# Tuning a nanobody against a bacterial HEPN domain protein

The starting design was a 118-residue nanobody (VHH) directed at a bacterial HEPN domain-containing protein. Both chains are numbered sequentially, without an antibody numbering scheme.

Target sequence: MKDKSDIVKAWIRKAENDLINATNSINIKPKPPLDTVCFHAQQCAEKYLKAYLVQCGINFEKTHDLGELVLLAAKVDGDFQEIIDISEKLTDYAVDIRYPLLLEEPTEEEARETIEMAEKIKEFVLSKLPR

Starting nanobody: QVQLQESGGGLVQAGGSLRLSCAASGSTRIVHIMGWYRQAPGKEREFVAAISRLLRIRYADSVKGRFTISRDNAKNTVYLQMNSLKPEDTAVYYCAVWDINRNEWAYWGQGTQVTVSS

Here is the predicted structure of the unmutated complex.
Amino acid sequence: MKDKSDIVKAWIRKAENDLINATNSINIKPKPPLDTVCFHAQQCAEKYLKAYLVQCGINFEKTHDLGELVLLAAKVDGDFQEIIDISEKLTDYAVDIRYPLLLEEPTEEEARETIEMAEKIKEFVLSKLPR
Amino acid sequence: QVQLQESGGGLVQAGGSLRLSCAASGSTRIVHIMGWYRQAPGKEREFVAAISRLLRIRYADSVKGRFTISRDNAKNTVYLQMNSLKPEDTAVYYCAVWDINRNEWAYWGQGTQVTVSS
């Protein structure tokens, strides 16, 4: 039987796999797949936010927009407003991946920035989850 | 729900210029990528240009160097500056917003007519 704690743990495990993929992929030589790095960084943050919403018993629709998830969390804990801007920015970086050929590929600096944003969102969410 | 309103179309002589605008309203937080498409009579709708909220831009080859897309994020408005217009640019121009969850252009304006006379 899957209870809330098991579902939260499953989301976190999947989020950590995305972070591993992003941090390993940015080091691939000679040319890292920078679009894929941004995708996994966004997926890491998305899954951490969903883990928090599950912990709180909050229903959410299927979405890749991190700002929407943050606003739901903010209804329970207003501190989530602190991460709305980085969450919207990380969403923007990952949107280009989901619309291939629309925009220029991300730079290495941009991809590293998405990893940093994902890590900040992860650390914030973990600070709000019970031990 | 996003609503789009285009403006700025009209009649212009070849070599002339027009500036199109498109204002987004409603759930504007979800407006990540805005773009322009056009459709000439008897032809399929074709991509013209797109711009992300990070101001990253893509143009169709047929308009590069003549058209400039820009965006004012505070106003949720996209612009298309069209210079050196040619008769083949005659079309209805549509503003669109990409839906990142559906992976498609899900929101469209009503269109504005651009007519370039020779």
């Amino acid at each position: 039987m899957k209870d809330k704690s098991d579902i939260v743990k499953a989301w976190i495990r999947k989020a950590e796999n995305d972070l591993i993929n992003a941090t390993n992929s940015i080091n691939i030589k000679p040319k890292p797949p920078l679009d894929t790095v941004c995708f996994h960084a966004q997926q890491c943050a998305e899954k951490y936010l969903k883990a928090y919403l599950v912990q709180c018993g909050i229903n959410f629709e299927k979405t890749h927009d991190l700002g929407e998830l943050v606003l739901l969390a903010a209804k329970v804990d207003g501190d989530f407003q602190e991460i709305i801007d980085i969450s919207e920015k990380l969403t923007d970086y990952a949107v280009d991946i989901r619309y291939p050929l629309l925009l220029e590929e991300p730079t290495e600096e941009e991809a590293r920035e998405t990893i940093e944003m994902a890590e900040k969102i992860k650390e914030f969410v973990l600070s709000k989850l019970p031990r | 729900q996003v609503q789009l309103q285009e403006s700025g179309g009209g009649l212009v002589q070849a070599g002339g210029s027009l500036r199109l605008s498109c204002a987004a309203s409603g759930s504007t937080r979800i407006v990540h990528i805005m773009g322009w498409y056009r459709q000439a009579p008897g032809k399929e709708r074709e991509f013209v240009a797109a711009i992300s909220r990070l101001l990253r831009i893509r143009y169709a080859d047929s308009v590069k160097g003549r058209f400039t897309i820009s965006r004012d994020n505070a106003k949720n408005t996209v612009y298309l500056q069209m210079n050196s217009l040619k008769p083949e640019d005659t079309a209805v121009y549509y503003c669109a917003v990409w839906d990142i969850n559906r992976n498609e252009w899900a929101y469209w304006g009503q269109g504005t007519q651009v007519t370039v006379s020779s």

All three CDRs met a target surface of helices and loops. In CDR1, R29 formed a salt bridge with target E88, H32 hydrogen-bonded to target D65 and D92, and I33 lay against target V95, Y99 and L102. In CDR2, R53 and R56 paired with target D92 and E110, while R58 rested on target L101 and L102. In CDR3, W98 and W105 contacted target Y99, and N101 hydrogen-bonded to target T63 and H64.

Nothing was measured in a laboratory: the structures and the effect of each mutation were computed. Every candidate was made from, and compared with, the baseline, meaning the best design up to that point. All mutations were in the nanobody.

## 1. A50W

A50W, in CDR2, was predicted to be tolerated. Alanine had only grazed target L102, whereas tryptophan rested against it. However, binder I33 lost its contact with that leucine, so the ring may merely have replaced one nonpolar contact with another. The baseline was kept.

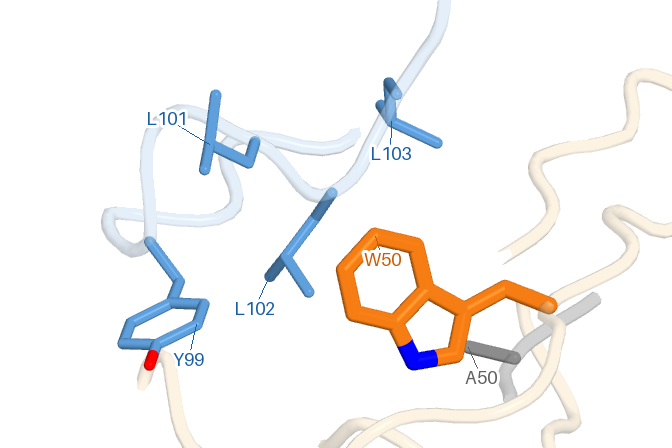
A50W with target Y99 and L101 to L103, showing the old side chain in gray, the new one in orange and target residues in blue. Here and below, any dashes link polar atoms that lie close in one sampled model; only those that persist from model to model count as bonds in the text.

## 2. A50S

Predicted binding was improved by A50S, which entered the baseline. The serine hydrogen-bonded to the backbone of target L102, and binder I33 and S52 gained contacts with target L103. A small hydroxyl group probably suited this spot because it could secure the loop's backbone without crowding its leucines.

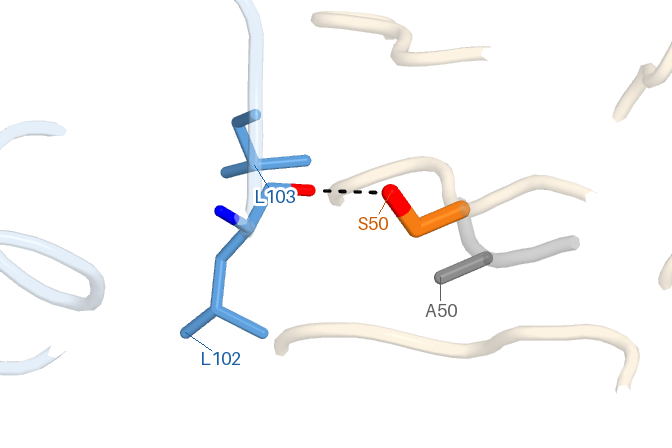
A50S with target L102 and L103.

## 3. I51Y

With I51Y, in CDR2, predicted binding was greatly reduced. Neither side chain did more than brush target L103, but a main-chain hydrogen bond between binder I57 and target E104 disappeared. Position 51 usually faces into the nanobody fold, so the bulky ring may have distorted CDR2. The mutation was discarded.

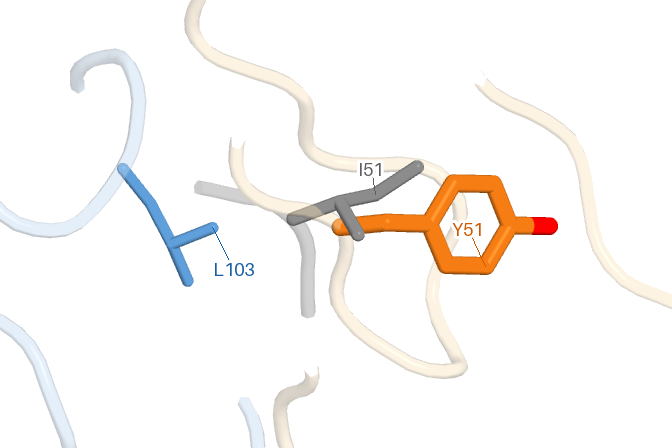
I51Y with target L103.

## 4. W98V

The CDR3 mutation W98V was predicted to be damaging and was dropped. Tryptophan had covered target Y99 and L102, while valine reached only Y99. Binder H32 and R53 also lost their bonds to target D92. The short, branched side chain may have fitted this nonpolar patch poorly enough to shift the other loops.

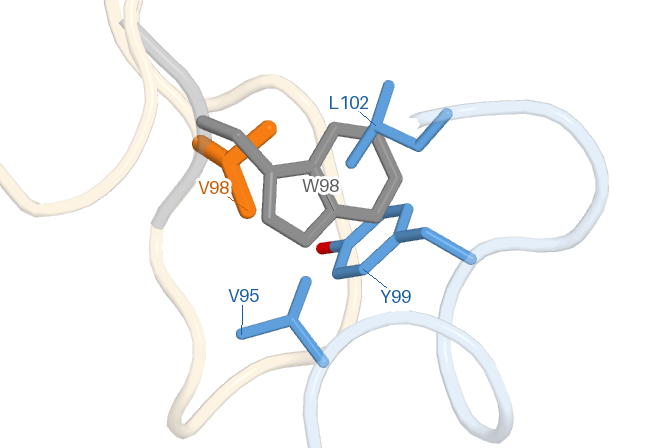
W98V with target V95, Y99 and L102.

## 5. I33R and R56F

Combining I33R in CDR1 with R56F in CDR2 greatly reduced predicted binding, and neither was retained. R33 gave up isoleucine's contacts with target V95 and L103 for a salt bridge to target D96 and contact with target Y99. F56 lay against target D96 and E110, but could not reproduce arginine's salt bridge to D96 or its hydrogen bond to the target E104 backbone. Binder S50 and I57 also lost their bonds to the backbone of the target loop. Either mutation could have been responsible.

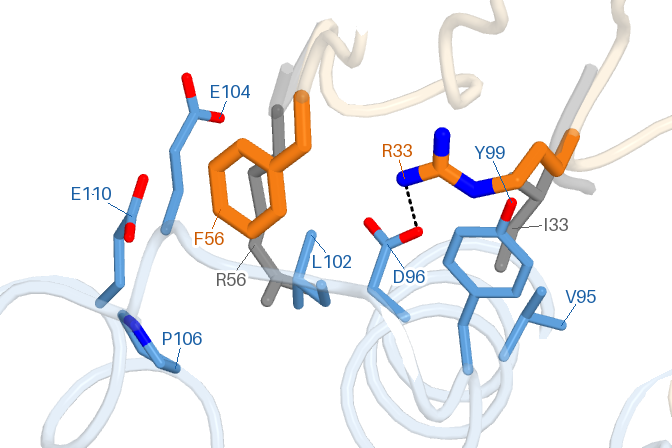
I33R and R56F with target V95, D96, Y99, L102, E104 and E110.

## 6. I33D

On its own, I33D was predicted to be severely damaging, so isoleucine stayed. Aspartate lost the contacts with target V95 and L103 and brought a negative charge close to target D96. Lost nonpolar contact and repulsion probably both contributed.

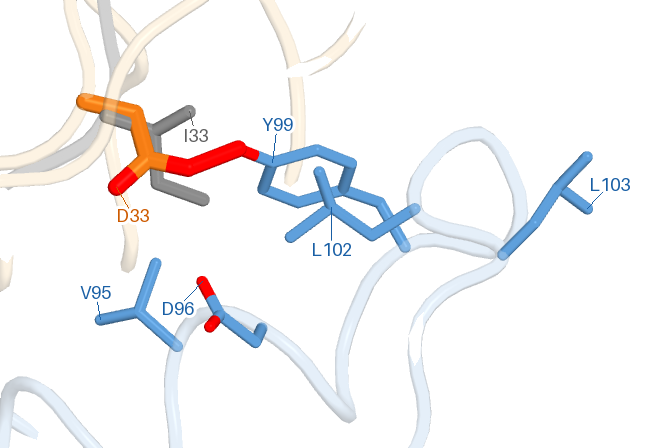
I33D with target V95, D96 and L103.

## 7. N103G

N103G, in CDR3, left predicted binding unchanged and was not adopted. Asparagine had leaned on target R98, whereas glycine only skimmed target Y99. The original contact apparently contributed little.

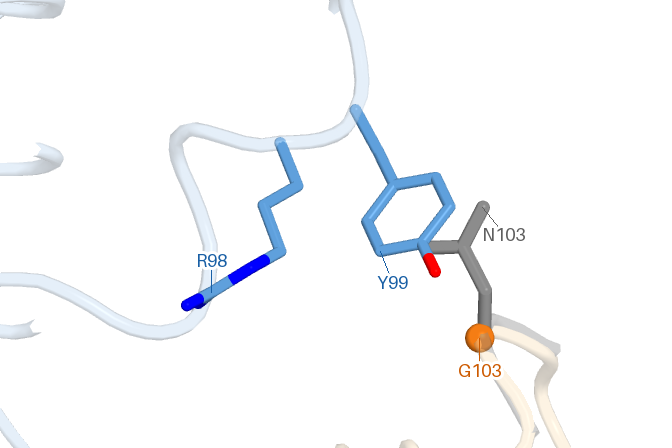
N103G with target R98 and Y99.

## 8. R56T and I100L

Together, R56T in CDR2 and I100L in CDR3 were predicted to be highly damaging. Threonine touched target E104 but lacked arginine's hydrogen bond to that backbone, its salt bridge to target D96 and its contact with target L103. L100 moved from target D65 and V95 to target Y99. Losing the long, positive side chain at 56 was a plausible cause, although it was never tested alone. Both mutations were discarded.

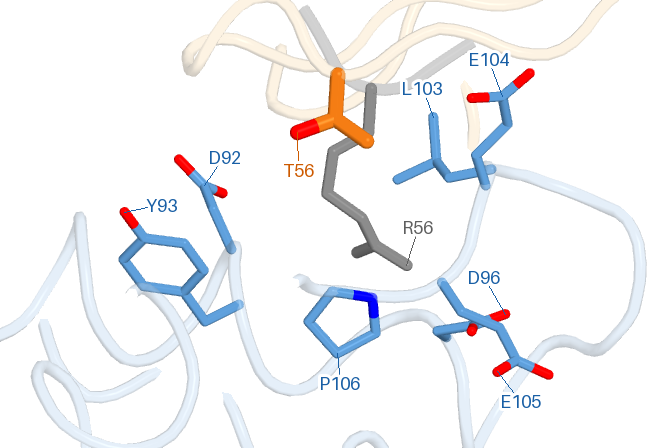
R56T with target D92, D96, L103 and E104.

## 9. S52M and R58Q

Predicted binding was reduced by the CDR2 pair S52M and R58Q, and the baseline stood. M52 contacted target V95 and L102 in place of L103. Q58 scarcely reached target L101 to L103, where arginine had lain along the leucines and hydrogen-bonded to the L101 backbone. Binder S50 also lost its bond to target L102. The pair appeared to loosen the hold on this loop, though their effects could not be separated.

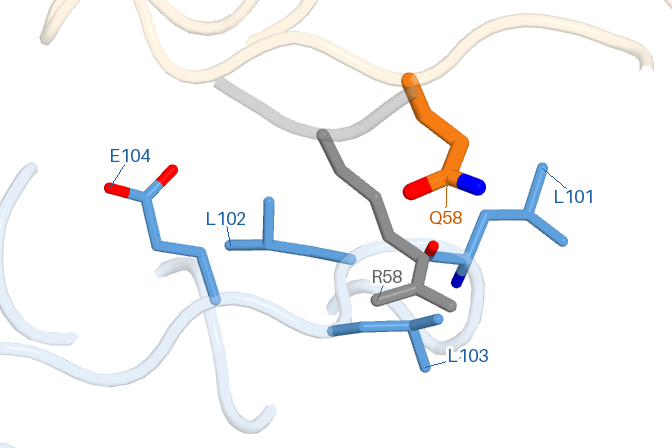
R58Q with target L101, L102, L103 and E104.

## 10. L54Y and R58M

The CDR2 pair L54Y and R58M was predicted to be advantageous, and both joined the baseline. Like leucine, Y54 lay against target K89 and D92, but it touched E88 instead of Y93. M58 lost arginine's hydrogen bond while remaining on target L101 and L103. Binder S52 gained a hydrogen bond to target D92 as H32 switched from D92 to E88. A flat ring on the helix and a flexible, nonpolar chain on the leucines were both plausible fits, but neither could be credited alone.

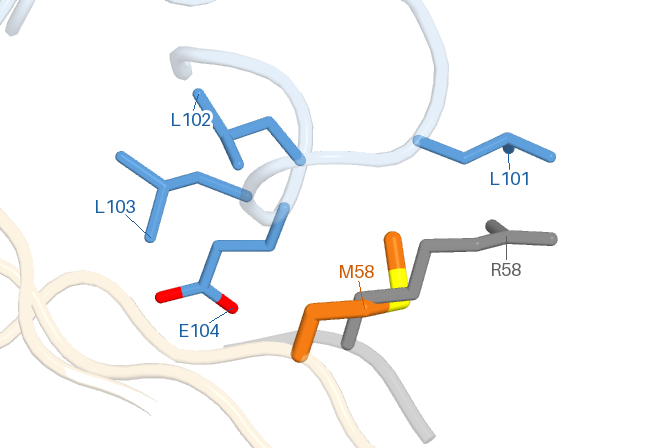
R58M with target L101, L102, L103 and E104.

## 11. W105F

W105F, in CDR3, was predicted to be tolerated but was not carried forward. Both rings rested on target L102, suggesting that the smaller aromatic side chain was sufficient.

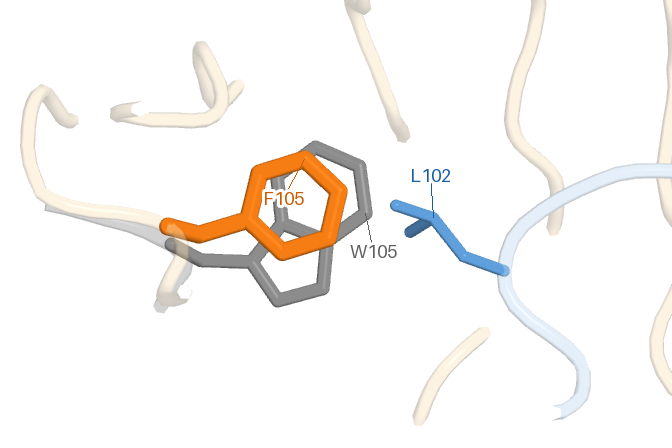
W105F with target L102.

## 12. R29E

Reversing a CDR1 charge with R29E reduced predicted binding. Arginine had formed salt bridges with target D65 and E88 and lain against target E68 and L71. Glutamate made no lasting contact, and binder H32 lost its hold on target E88. This acidic patch probably favored a positive partner, and R29 was kept.

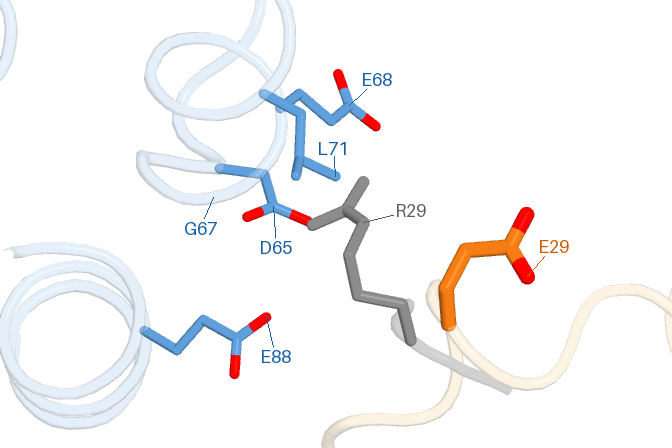
R29E with target D65, E68, L71 and E88.

## 13. W98L

Predicted binding was unchanged by W98L, and the baseline remained. Leucine kept the contact with target Y99 but not L102, which binder M58 now touched. Valine had lost the same contact in an earlier baseline, so that loss alone seemed insufficient to explain its poorer result.

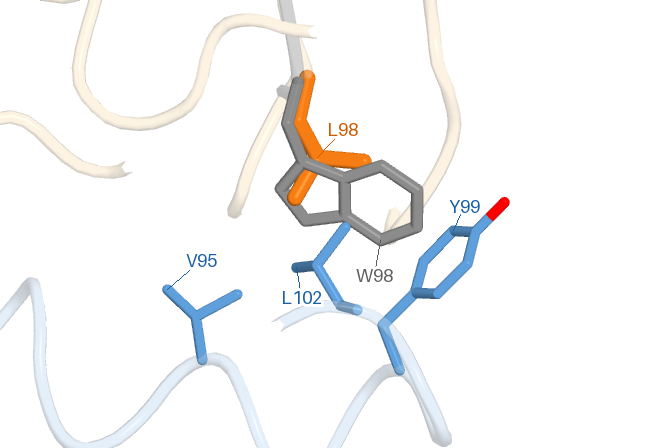
W98L with target V95, Y99 and L102.

## 14. Y54K

Y54K was predicted to be damaging and was set aside. Lysine touched target D92 and Y93 but lost the ring's contacts with target E88 and K89. It also placed a positive charge near K89, so repulsion may have offset any attraction to the surrounding acids.

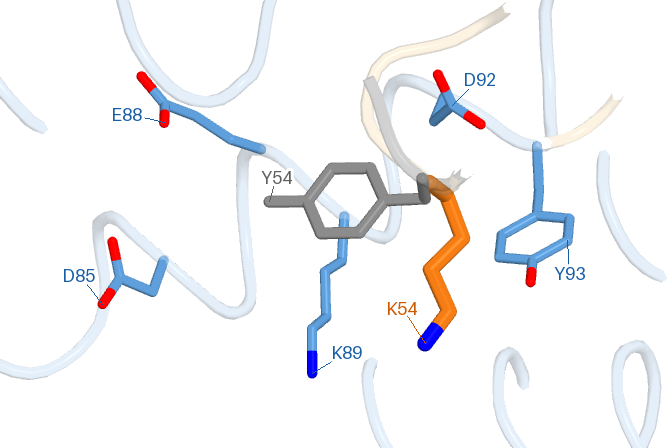
Y54K with target E88, K89, D92 and Y93.

## 15. W98I

With W98I, predicted binding was reduced, so tryptophan stayed. Isoleucine still contacted target Y99 and L102, and these contacts therefore did not explain the result. Elsewhere, a backbone hydrogen bond from binder I57 to target E104 was lost. Isoleucine and valine both branch at the beta carbon, unlike leucine and tryptophan, and that shape may have been awkward here.

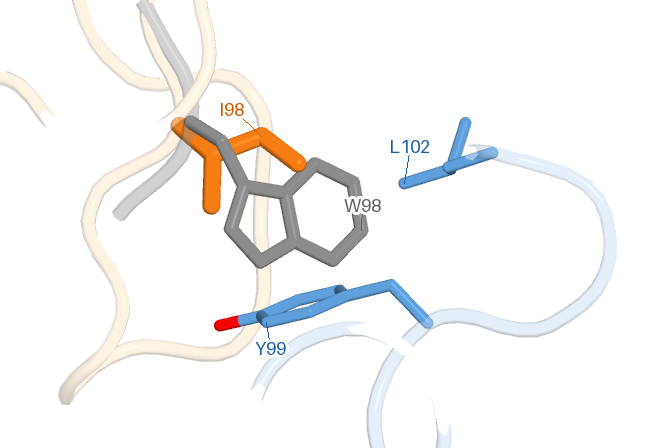
W98I with target Y99 and L102.

## 16. T28I

The CDR1 mutation T28I improved predicted binding and was adopted into the baseline. Neither threonine nor isoleucine made lasting contact with the target. However, binder R29 gained a salt bridge to target E68, and binder I30 settled against target E88. The effect was presumably indirect, perhaps through the conformation of CDR1.

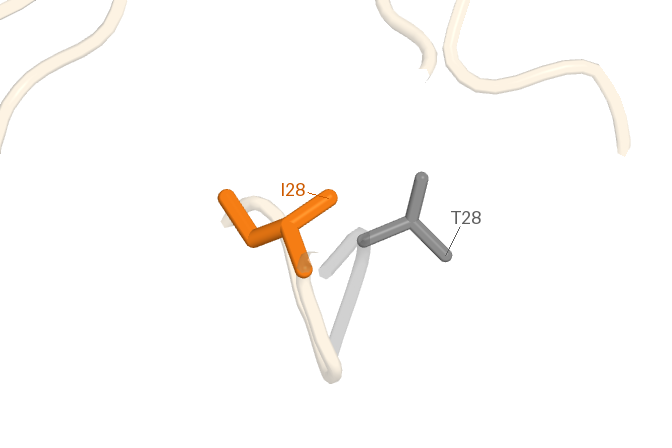
T28I, with no target residue close enough to be drawn.

## 17. W105F

Made in the baseline containing I28, W105F again left predicted binding unchanged. Phenylalanine preserved the contact with target L102, and nothing else shifted appreciably. The mutation was not retained.

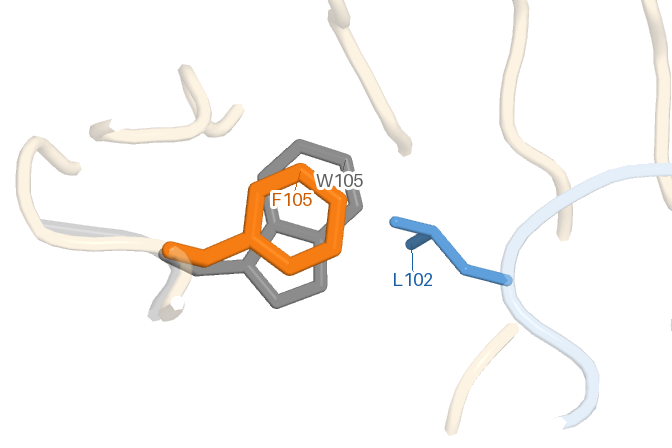
W105F with target L102.

## The resulting design

The best design was candidate 16, carrying T28I, A50S, L54Y and R58M. Its predicted binding was greatly improved over the start, and its interface was modelled with confidence.

Final nanobody: QVQLQESGGGLVQAGGSLRLSCAASGSIRIVHIMGWYRQAPGKEREFVASISRYLRIMYADSVKGRFTISRDNAKNTVYLQMNSLKPEDTAVYYCAVWDINRNEWAYWGQGTQVTVSS

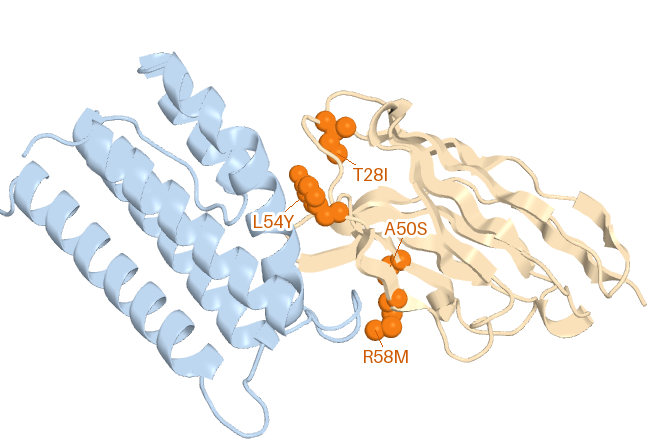
The final complex, with the target in pale blue, the nanobody in pale orange and side chains differing from the start as orange spheres.

## What this target wants from a binder

The predictions favored positive side chains facing the target's acidic clusters. Binder R29 paired with target D65, E68 and E88, and binder R56 with target D92 and D96, although R56 was replaced only alongside other mutations. Near target K89, binder position 54 did better with tyrosine than lysine.

The target's nonpolar patch of V95, Y99 and L101 to L103 favored hydrophobic partners: isoleucine at binder position 33, tryptophan or leucine at 98, and either aromatic ring tested at 105. Methionine at 58 also fitted, arriving together with Y54. Hydrogen bonds to the target's backbone appeared valuable, notably from binder S50 to L102 and from the binder I57 main chain to E104. Isoleucine at binder position 28 was favored without direct contact.

The predictions argued against acidic residues at binder positions 29 and 33, tyrosine at 51, lysine at 54 and beta-branched side chains at 98.